# A nanobody against a MerR-like DNA binding protein

The starting design is a nanobody that sits against the helices of a MerR-like DNA binding protein from Chitinophagaceae, using all three CDRs and part of its framework.

Target: MPAELITVSEYCIHYHTDRAFIDALEQNGLITLTLVEEERFIPYDQLEELEWYSRLHRDLELNLEGIDVVRNLLQKIKSMQDHIRELEARLTQLRY

Starting nanobody: EVQLVESGGGLVQAGGSLRLSCVASGITFHPFFMAWYRQPPGNERDWVATILLFLNKYADSVKGRFTVSRDNAKNTLYLQMNSLEPEDTATYYCWDYLNGIWGQGTLVTVSS

In silico complex, binder last:
């Protein structure tokens, strides 16, 4: 595999994250791990999302349900902010 | 688009104080879900403190010495650092949970 992969074990040590948490994320479909030669790897395209979940879990002590709720609400807020920014840009064009 | 810029770092003697600032730009609402992290030389980035809606949360290593605050009119997050120790030497970053972005960092060096 390309050098942009990291094992679950290395990730947990580097970011001080419990393996049980990673397993729970996979079991609930929030991430998908790759099995290579008896080792589980975190695909590069899921690393950013996993780090986001890990920050909420480790630093703020959120459980999986709390993480799901917070993630969903923040994505909604960001979508609304992007839409407002788009509307503001349209109004600026009308000033002319 | 959204940018975070930290400032206020510098060299300070042990026992001293510093106040860091993180200014957010390119945002529609004032920042409300932000954190400070720090990265000691040669080490990983460690969580320091998070500003929540009504509460603030701190890492055990900084409780009682560091205080987070914000000025919504200026879109600025602050970290007041008191009773600094050499172990507090690090590059300090602000983090925006909503946008998933880091600032560029500001270096704090605490001499003994």
């Amino acid at each position: 595999m390309p050098a942009e992969l990291i094992t679950v074990s290395e990730y947990c040590i580097h970011y001080h994250t419990d393996r049980a948490f990673i397993d729970a994320l996979e079991q609930n479909g929030l991430i998908t791990l790759t099995l290579v030669e008896e080792e589980r790897f975190i695909p590069y395209d899921q690393l950013e999302e996993l780090e986001w979940y890990s920050r909420l879990h480790r630093d703020l002590e959120l459980n999986l349900e709390g993480i799901d709720v917070v993630r969903n609400l923040l994505q909604k807020i960001k979508s609304m902010q992007d839409h407002i920014r788009e509307l503001e840009a349209r109004l600026t064009q009308l000033r002319y | 688009e959204v940018q975070l810029v930290e400032s206020g770092g510098g060299l300070v003697q042990a026992g001293g104080s510093l106040r860091l600032s993180c200014v957010a730009s390119g945002i529609t609402f004032h920042p409300f879900f932000m954190a400070w992290y720090r990265q000691p030389p040669g080490n990983e980035r460690d969580w320091v403190a998070t500003i929540l809606l009504f509460l603030n949360k701190y890492a055990d290593s900084v409780k009682g010495r560091f205080t987070v605050s914000r000025d919504n009119a200026k879109n600025t997050l602050y970290l007041q650092m008191n009773s600094l120790e050499p172990e507090d030497t690090a590059t300090y970053y602000c983090w925006d949970y909503l946008n998933g972005i880091w600032g560029q960092g500001t270096l704090v060096t605490v001499s003994s």

Numbering runs sequentially along each chain and follows no antibody scheme. All structures and outcomes here are computed predictions, untested by experiment.

The nanobody's F33, T50, Y97 and L98 cover a nonpolar patch formed by the target's L56, L60, L74 and I77, while its W95 lies against target W52 and R55. Framework residues Y37 and E44 hydrogen-bond to target D59 and H16, respectively.

## The nonpolar patch and its borders

The first step, F29->H + K57->Y + Y97->M, scores far below the starting design. It replaces residues that meet target Q81, E61 and L56, and tyrosine cannot reproduce the salt bridge between K57 and E61. The variant has no reliable placement, so its contacts are unknown.

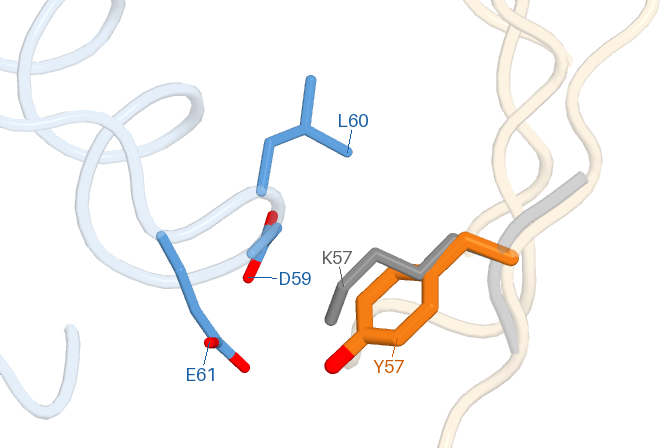
K57->Y is overlaid on the earlier pose, with the old side chain gray, the new one orange and target D59, L60 and E61 blue. Each close-up shows one of several predicted models, with close polar atoms joined by dashes; the text counts only contacts that most of the models share.

T50->V + Y97->N + L98->G also falls far below the start. Glycine removes the side chain that covers target L74, I77 and K78, and asparagine replaces the ring on L56. Lost nonpolar burial is a plausible cause, though the new pose is uncertain.

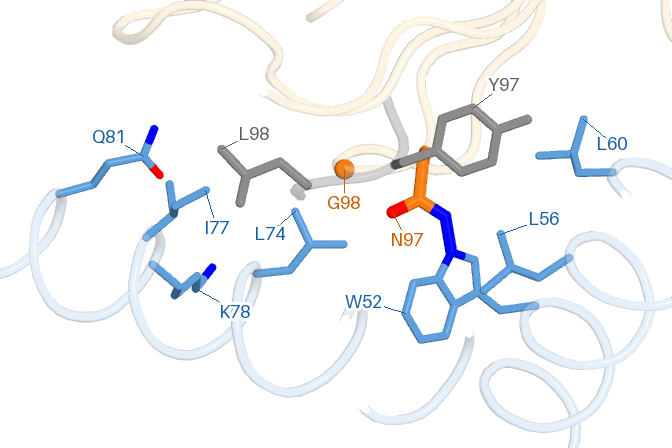
Y97->N + L98->G appears with target W52, L56, L60, L74, I77, K78 and Q81.

With F29->Y + K57->Y + Y97->V, the design again scores far below the start. As in the first step, it gives up the charge facing target E61 and the ring on L56, and no dependable pose emerges.

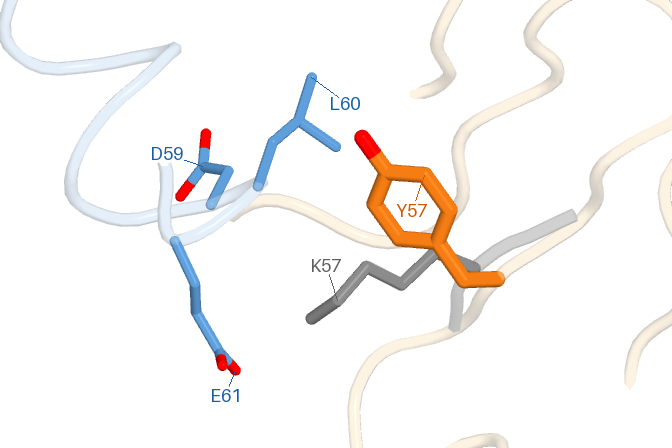
K57->Y is overlaid on the earlier pose beside target D59, L60 and E61.

F29->L + K57->L + L98->R lands far below the start too. Y97 stays, but the lysine paired with target E61 goes, and a charged side chain replaces the leucine on L74 and I77. Either could be costly, and the pose is too uncertain to decide.

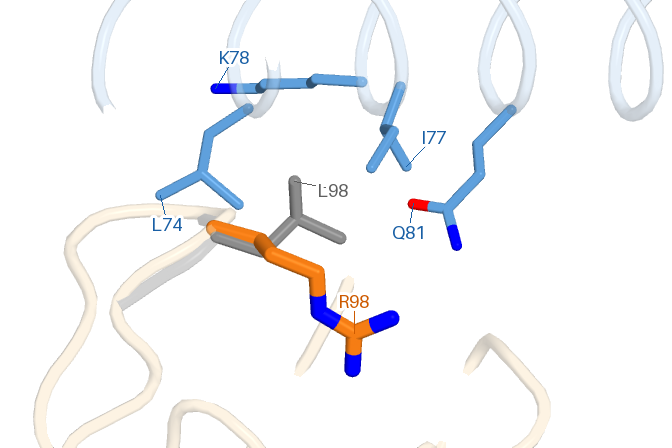
L98->R is laid onto the earlier pose near target L74, I77, K78 and Q81.

The step F33->H + K57->H + L98->V scores far below the start. F33 originally spans target L56, L60 and L74. A more polar histidine there and a shorter valine at 98 may cover the patch poorly, although the variant cannot be placed with confidence.

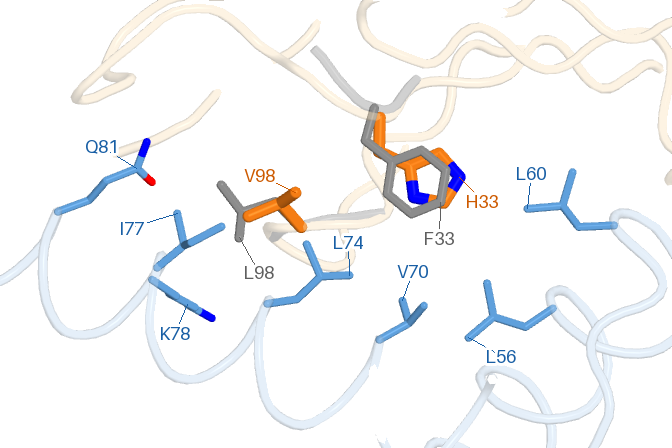
F33->H + L98->V is laid onto the earlier pose with target L56, L60, V70, L74, I77, K78 and Q81.

F29->L + L52->F + L98->I comes in below the start, which remains the best design so far. The original residues touch target Q81, graze L60 and cover L74, I77 and K78, respectively. All three replacements are nonpolar, hinting that shape matters, but no trustworthy pose shows how.

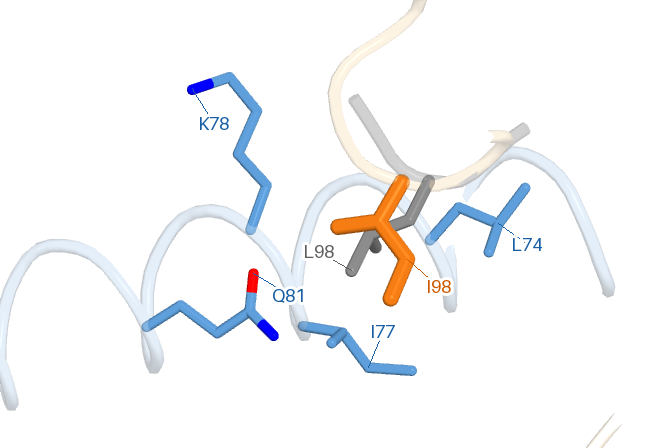
L98->I is shown with target L74, I77, K78 and Q81.

## The flanks at target W52 and Q81

T28->N + F29->S + G100->R scores above the start and is carried forward. Where glycine has no lasting contact, R100 in CDR3 forms a salt bridge with target E49 and lies against W52. Arginine suits this pair because its flat, charged tip can engage both a carboxylate and an aromatic ring. In CDR1, N28 keeps target Q81 but loses I84, and S29 leaves Q81. Arginine therefore seems the likeliest contributor, though the step does not isolate it.

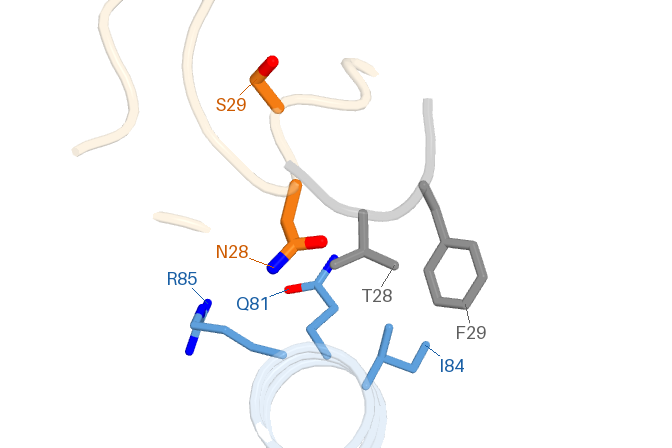
T28->N + F29->S appears beside target Q81, I84 and R85.

I27->P + L98->Y + R100->F scores far below the best design so far. F100 still touches target W52 but cannot pair with E49, while Y98 trades I77 for a hydrogen bond to Q81. Binder F32 also loses target I77, and N99 its bond to K78. P27 gives up only a glancing contact with target R85, and a new bond from N28 to R85 apparently cannot offset the losses.

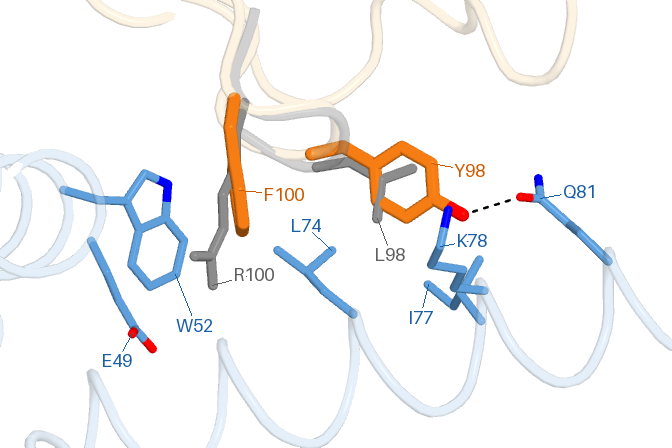
L98->Y + R100->F is drawn with target E49, W52, L74, I77, K78 and Q81.

N28->L + F32->S + N99->L + R100->F likewise falls far below the best design so far. It removes the polar partners of target E49 and K78, along with a ring on L74 and I77. Without a reliable pose, the cause stays open.

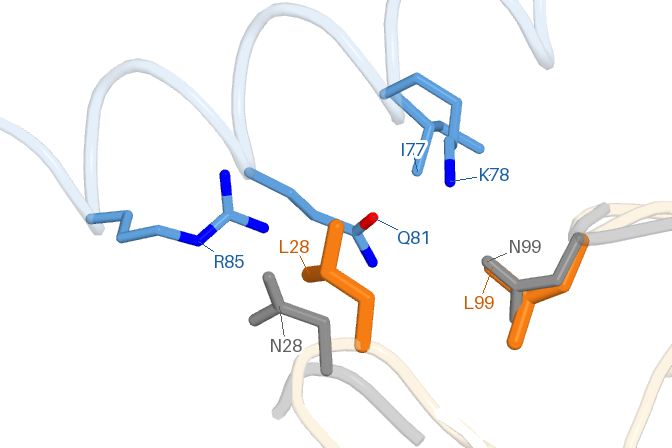
N28->L + N99->L is overlaid on the earlier pose near target I77, K78, Q81 and R85.

After N28->S + Y97->W + R100->P, the design scores below the best so far. The larger W97 adds packing against target W52 and R55, but S28 only brushes Q81 and R85, and P100 touches W52 without pairing with E49. The missing charge, or proline's constraint on the loop, may outweigh the extra aromatic surface.

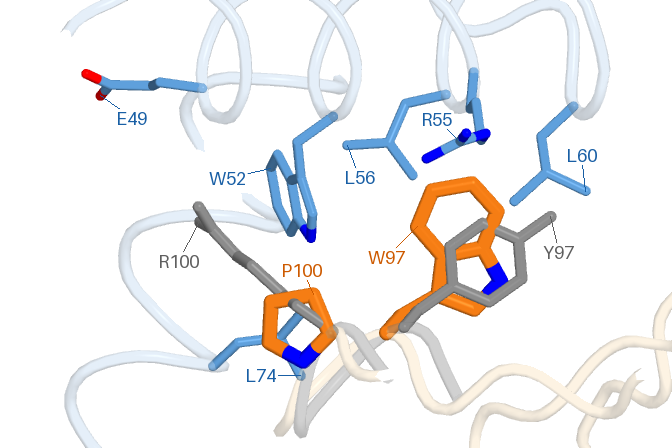
Y97->W + R100->P appears with target E49, W52, R55, L56, L60 and L74.

N28->I + F54->N + N56->K scores about level with the best design so far and is not kept. I28 extends its contact from target Q81 to I84 and R85, and the G26 backbone bonds to R85, while K57 stops packing against E61. Binder positions 54 and 56 make no persistent contact before or after.

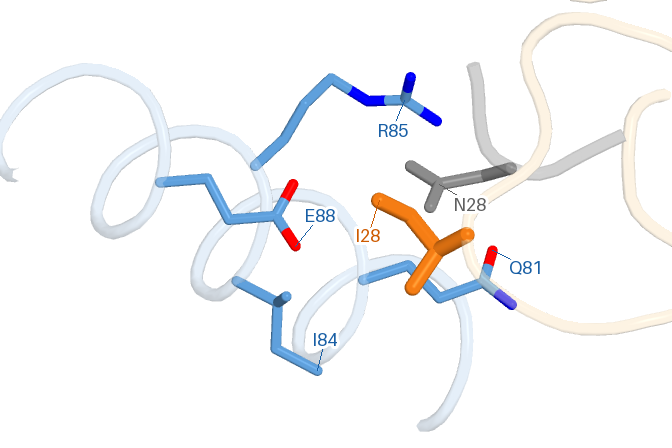
N28->I is shown beside target Q81, I84, R85 and E88.

## CDR2 and the surface around target L60

T50->V + K57->R + R100->K scores below the best design so far. V50 still meets target L60, and R57 retains the E61 salt bridge but no longer packs against L60 or E61. K100 keeps W52 and loses E49. Side-chain geometry thus seems to matter even when charge is conserved.

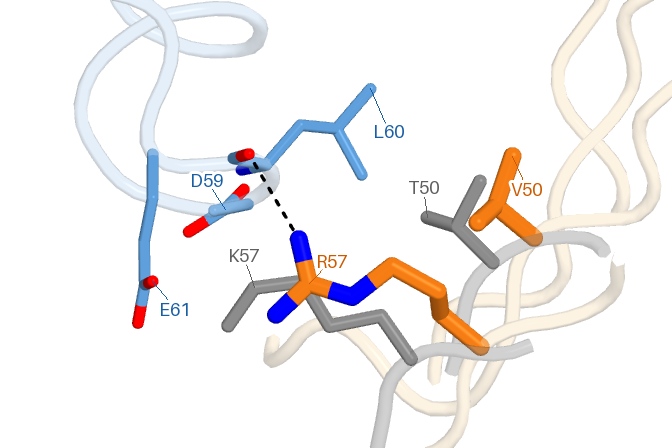
T50->V + K57->R is drawn with target D59, L60 and E61.

L53->G + F54->D + L55->G rises above the best design so far and takes its place. None of these CDR2 positions steadily touches the target in either form, and binder F32 loses target L74 and I77, so contacts do not explain the gain. Shedding unused hydrophobic side chains, or easing the turn with glycines, might help.

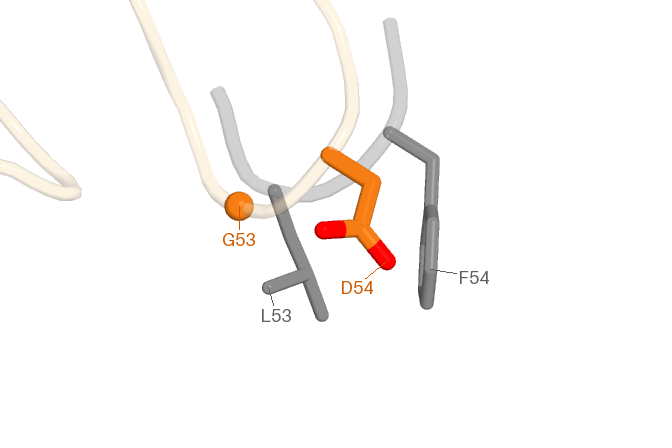
L53->G + F54->D is shown with no target residue close enough to draw.

## CDR1 and CDR3 against the helices

With P31->L + F32->I + L52->V + Y97->F, the design scores above the best so far, and all four replacements are kept. F97 preserves the backbone hydrogen bond to target W52 and the contact with L56, and exchanges L60 for packing against W52 and R55. The tyrosine hydroxyl therefore appears dispensable. I32 grazes target I77 and Q81, framework Y37 adds packing against D59, and L31 and V52 make no steady contact. No single replacement can be credited.

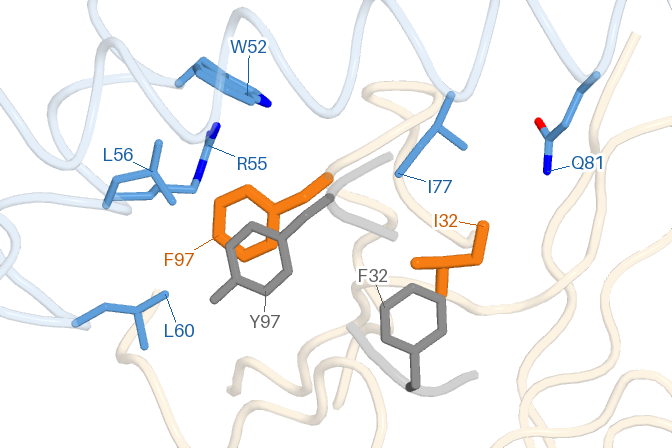
F32->I + Y97->F appears with target W52, R55, L56, L60, I77 and Q81.

F33->L + L98->I + N99->Y + R100->K scores below the best design so far. L33 loses target L56, I98 loses I77, and framework W47 loses L60. Y99 trades the bond to target K78 for packing there and bonds to Q81 and D82. Since K100 retains the E49 salt bridge this time, thinner coverage of the nonpolar patch is the likelier explanation.

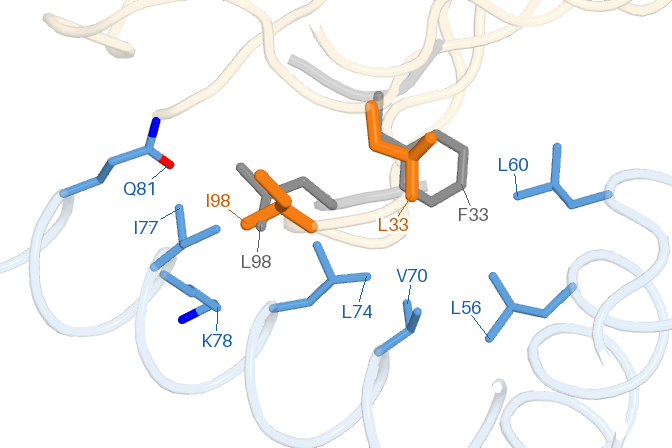
F33->L + L98->I is drawn with target L56, L60, V70, L74, I77, K78 and Q81.

N28->V + I32->N + L98->I falls far below the best design so far. In that design N28 rests on target Q81 and hydrogen-bonds to D82 and R85, whereas valine only touches I84. N32 loses the light contacts with I77 and Q81, and I98 loses L74. Both polar and nonpolar losses may contribute.

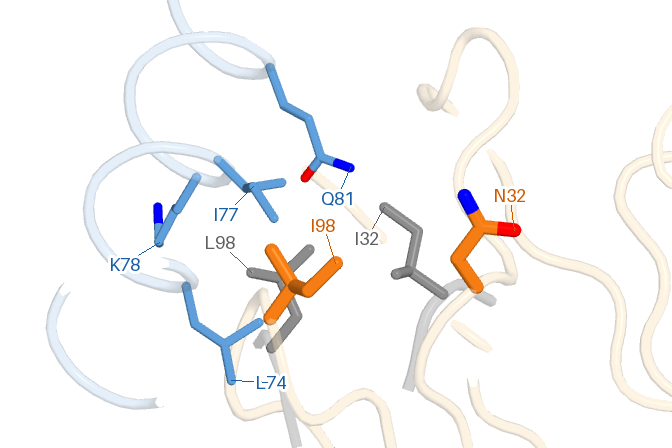
I32->N + L98->I is shown beside target L74, I77, K78 and Q81.

## The interface as a whole

The best design overall carries T28->N + F29->S + P31->L + F32->I + L52->V + L53->G + F54->D + L55->G + Y97->F + G100->R. It scores far above the start, and its interface is predicted with moderate confidence.

Final nanobody: EVQLVESGGGLVQAGGSLRLSCVASGINSHLIFMAWYRQPPGNERDWVATIVGDGNKYADSVKGRFTVSRDNAKNTLYLQMNSLEPEDTATYYCWDFLNRIWGQGTLVTVSS

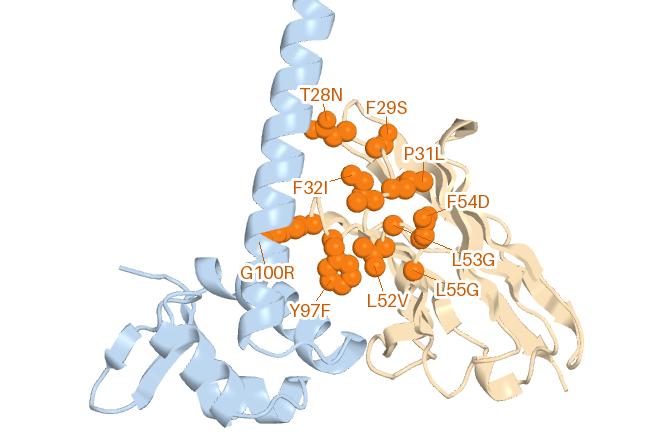
The final complex shows the target in pale blue, the binder in pale orange and side chains that differ from the start as orange spheres.

The predictions favor a nonpolar center, with binder F33 across target L56, L60 and L74, F97 against W52, R55 and L56, and L98 on L74, I77 and K78. Binder Y37, W47, W95 and W102 add aromatic support around target W52, R55, D59 and L60.

At the edges they favor polar partners: arginine at 100 for target E49 and W52, asparagine at 28 for D82 and R85, and asparagine at 99 for K78. Lysine at 57 is worth keeping, although in the final design it only packs against target L60. Binder positions 53 to 55 need no bulky hydrophobic side chains.

The changes to avoid are removing the ring at 33 or 97 and replacing K57, L98 or R100, even with close chemical relatives. Every such variant scores below the design it comes from, but each carries other replacements too, so these preferences remain inferences.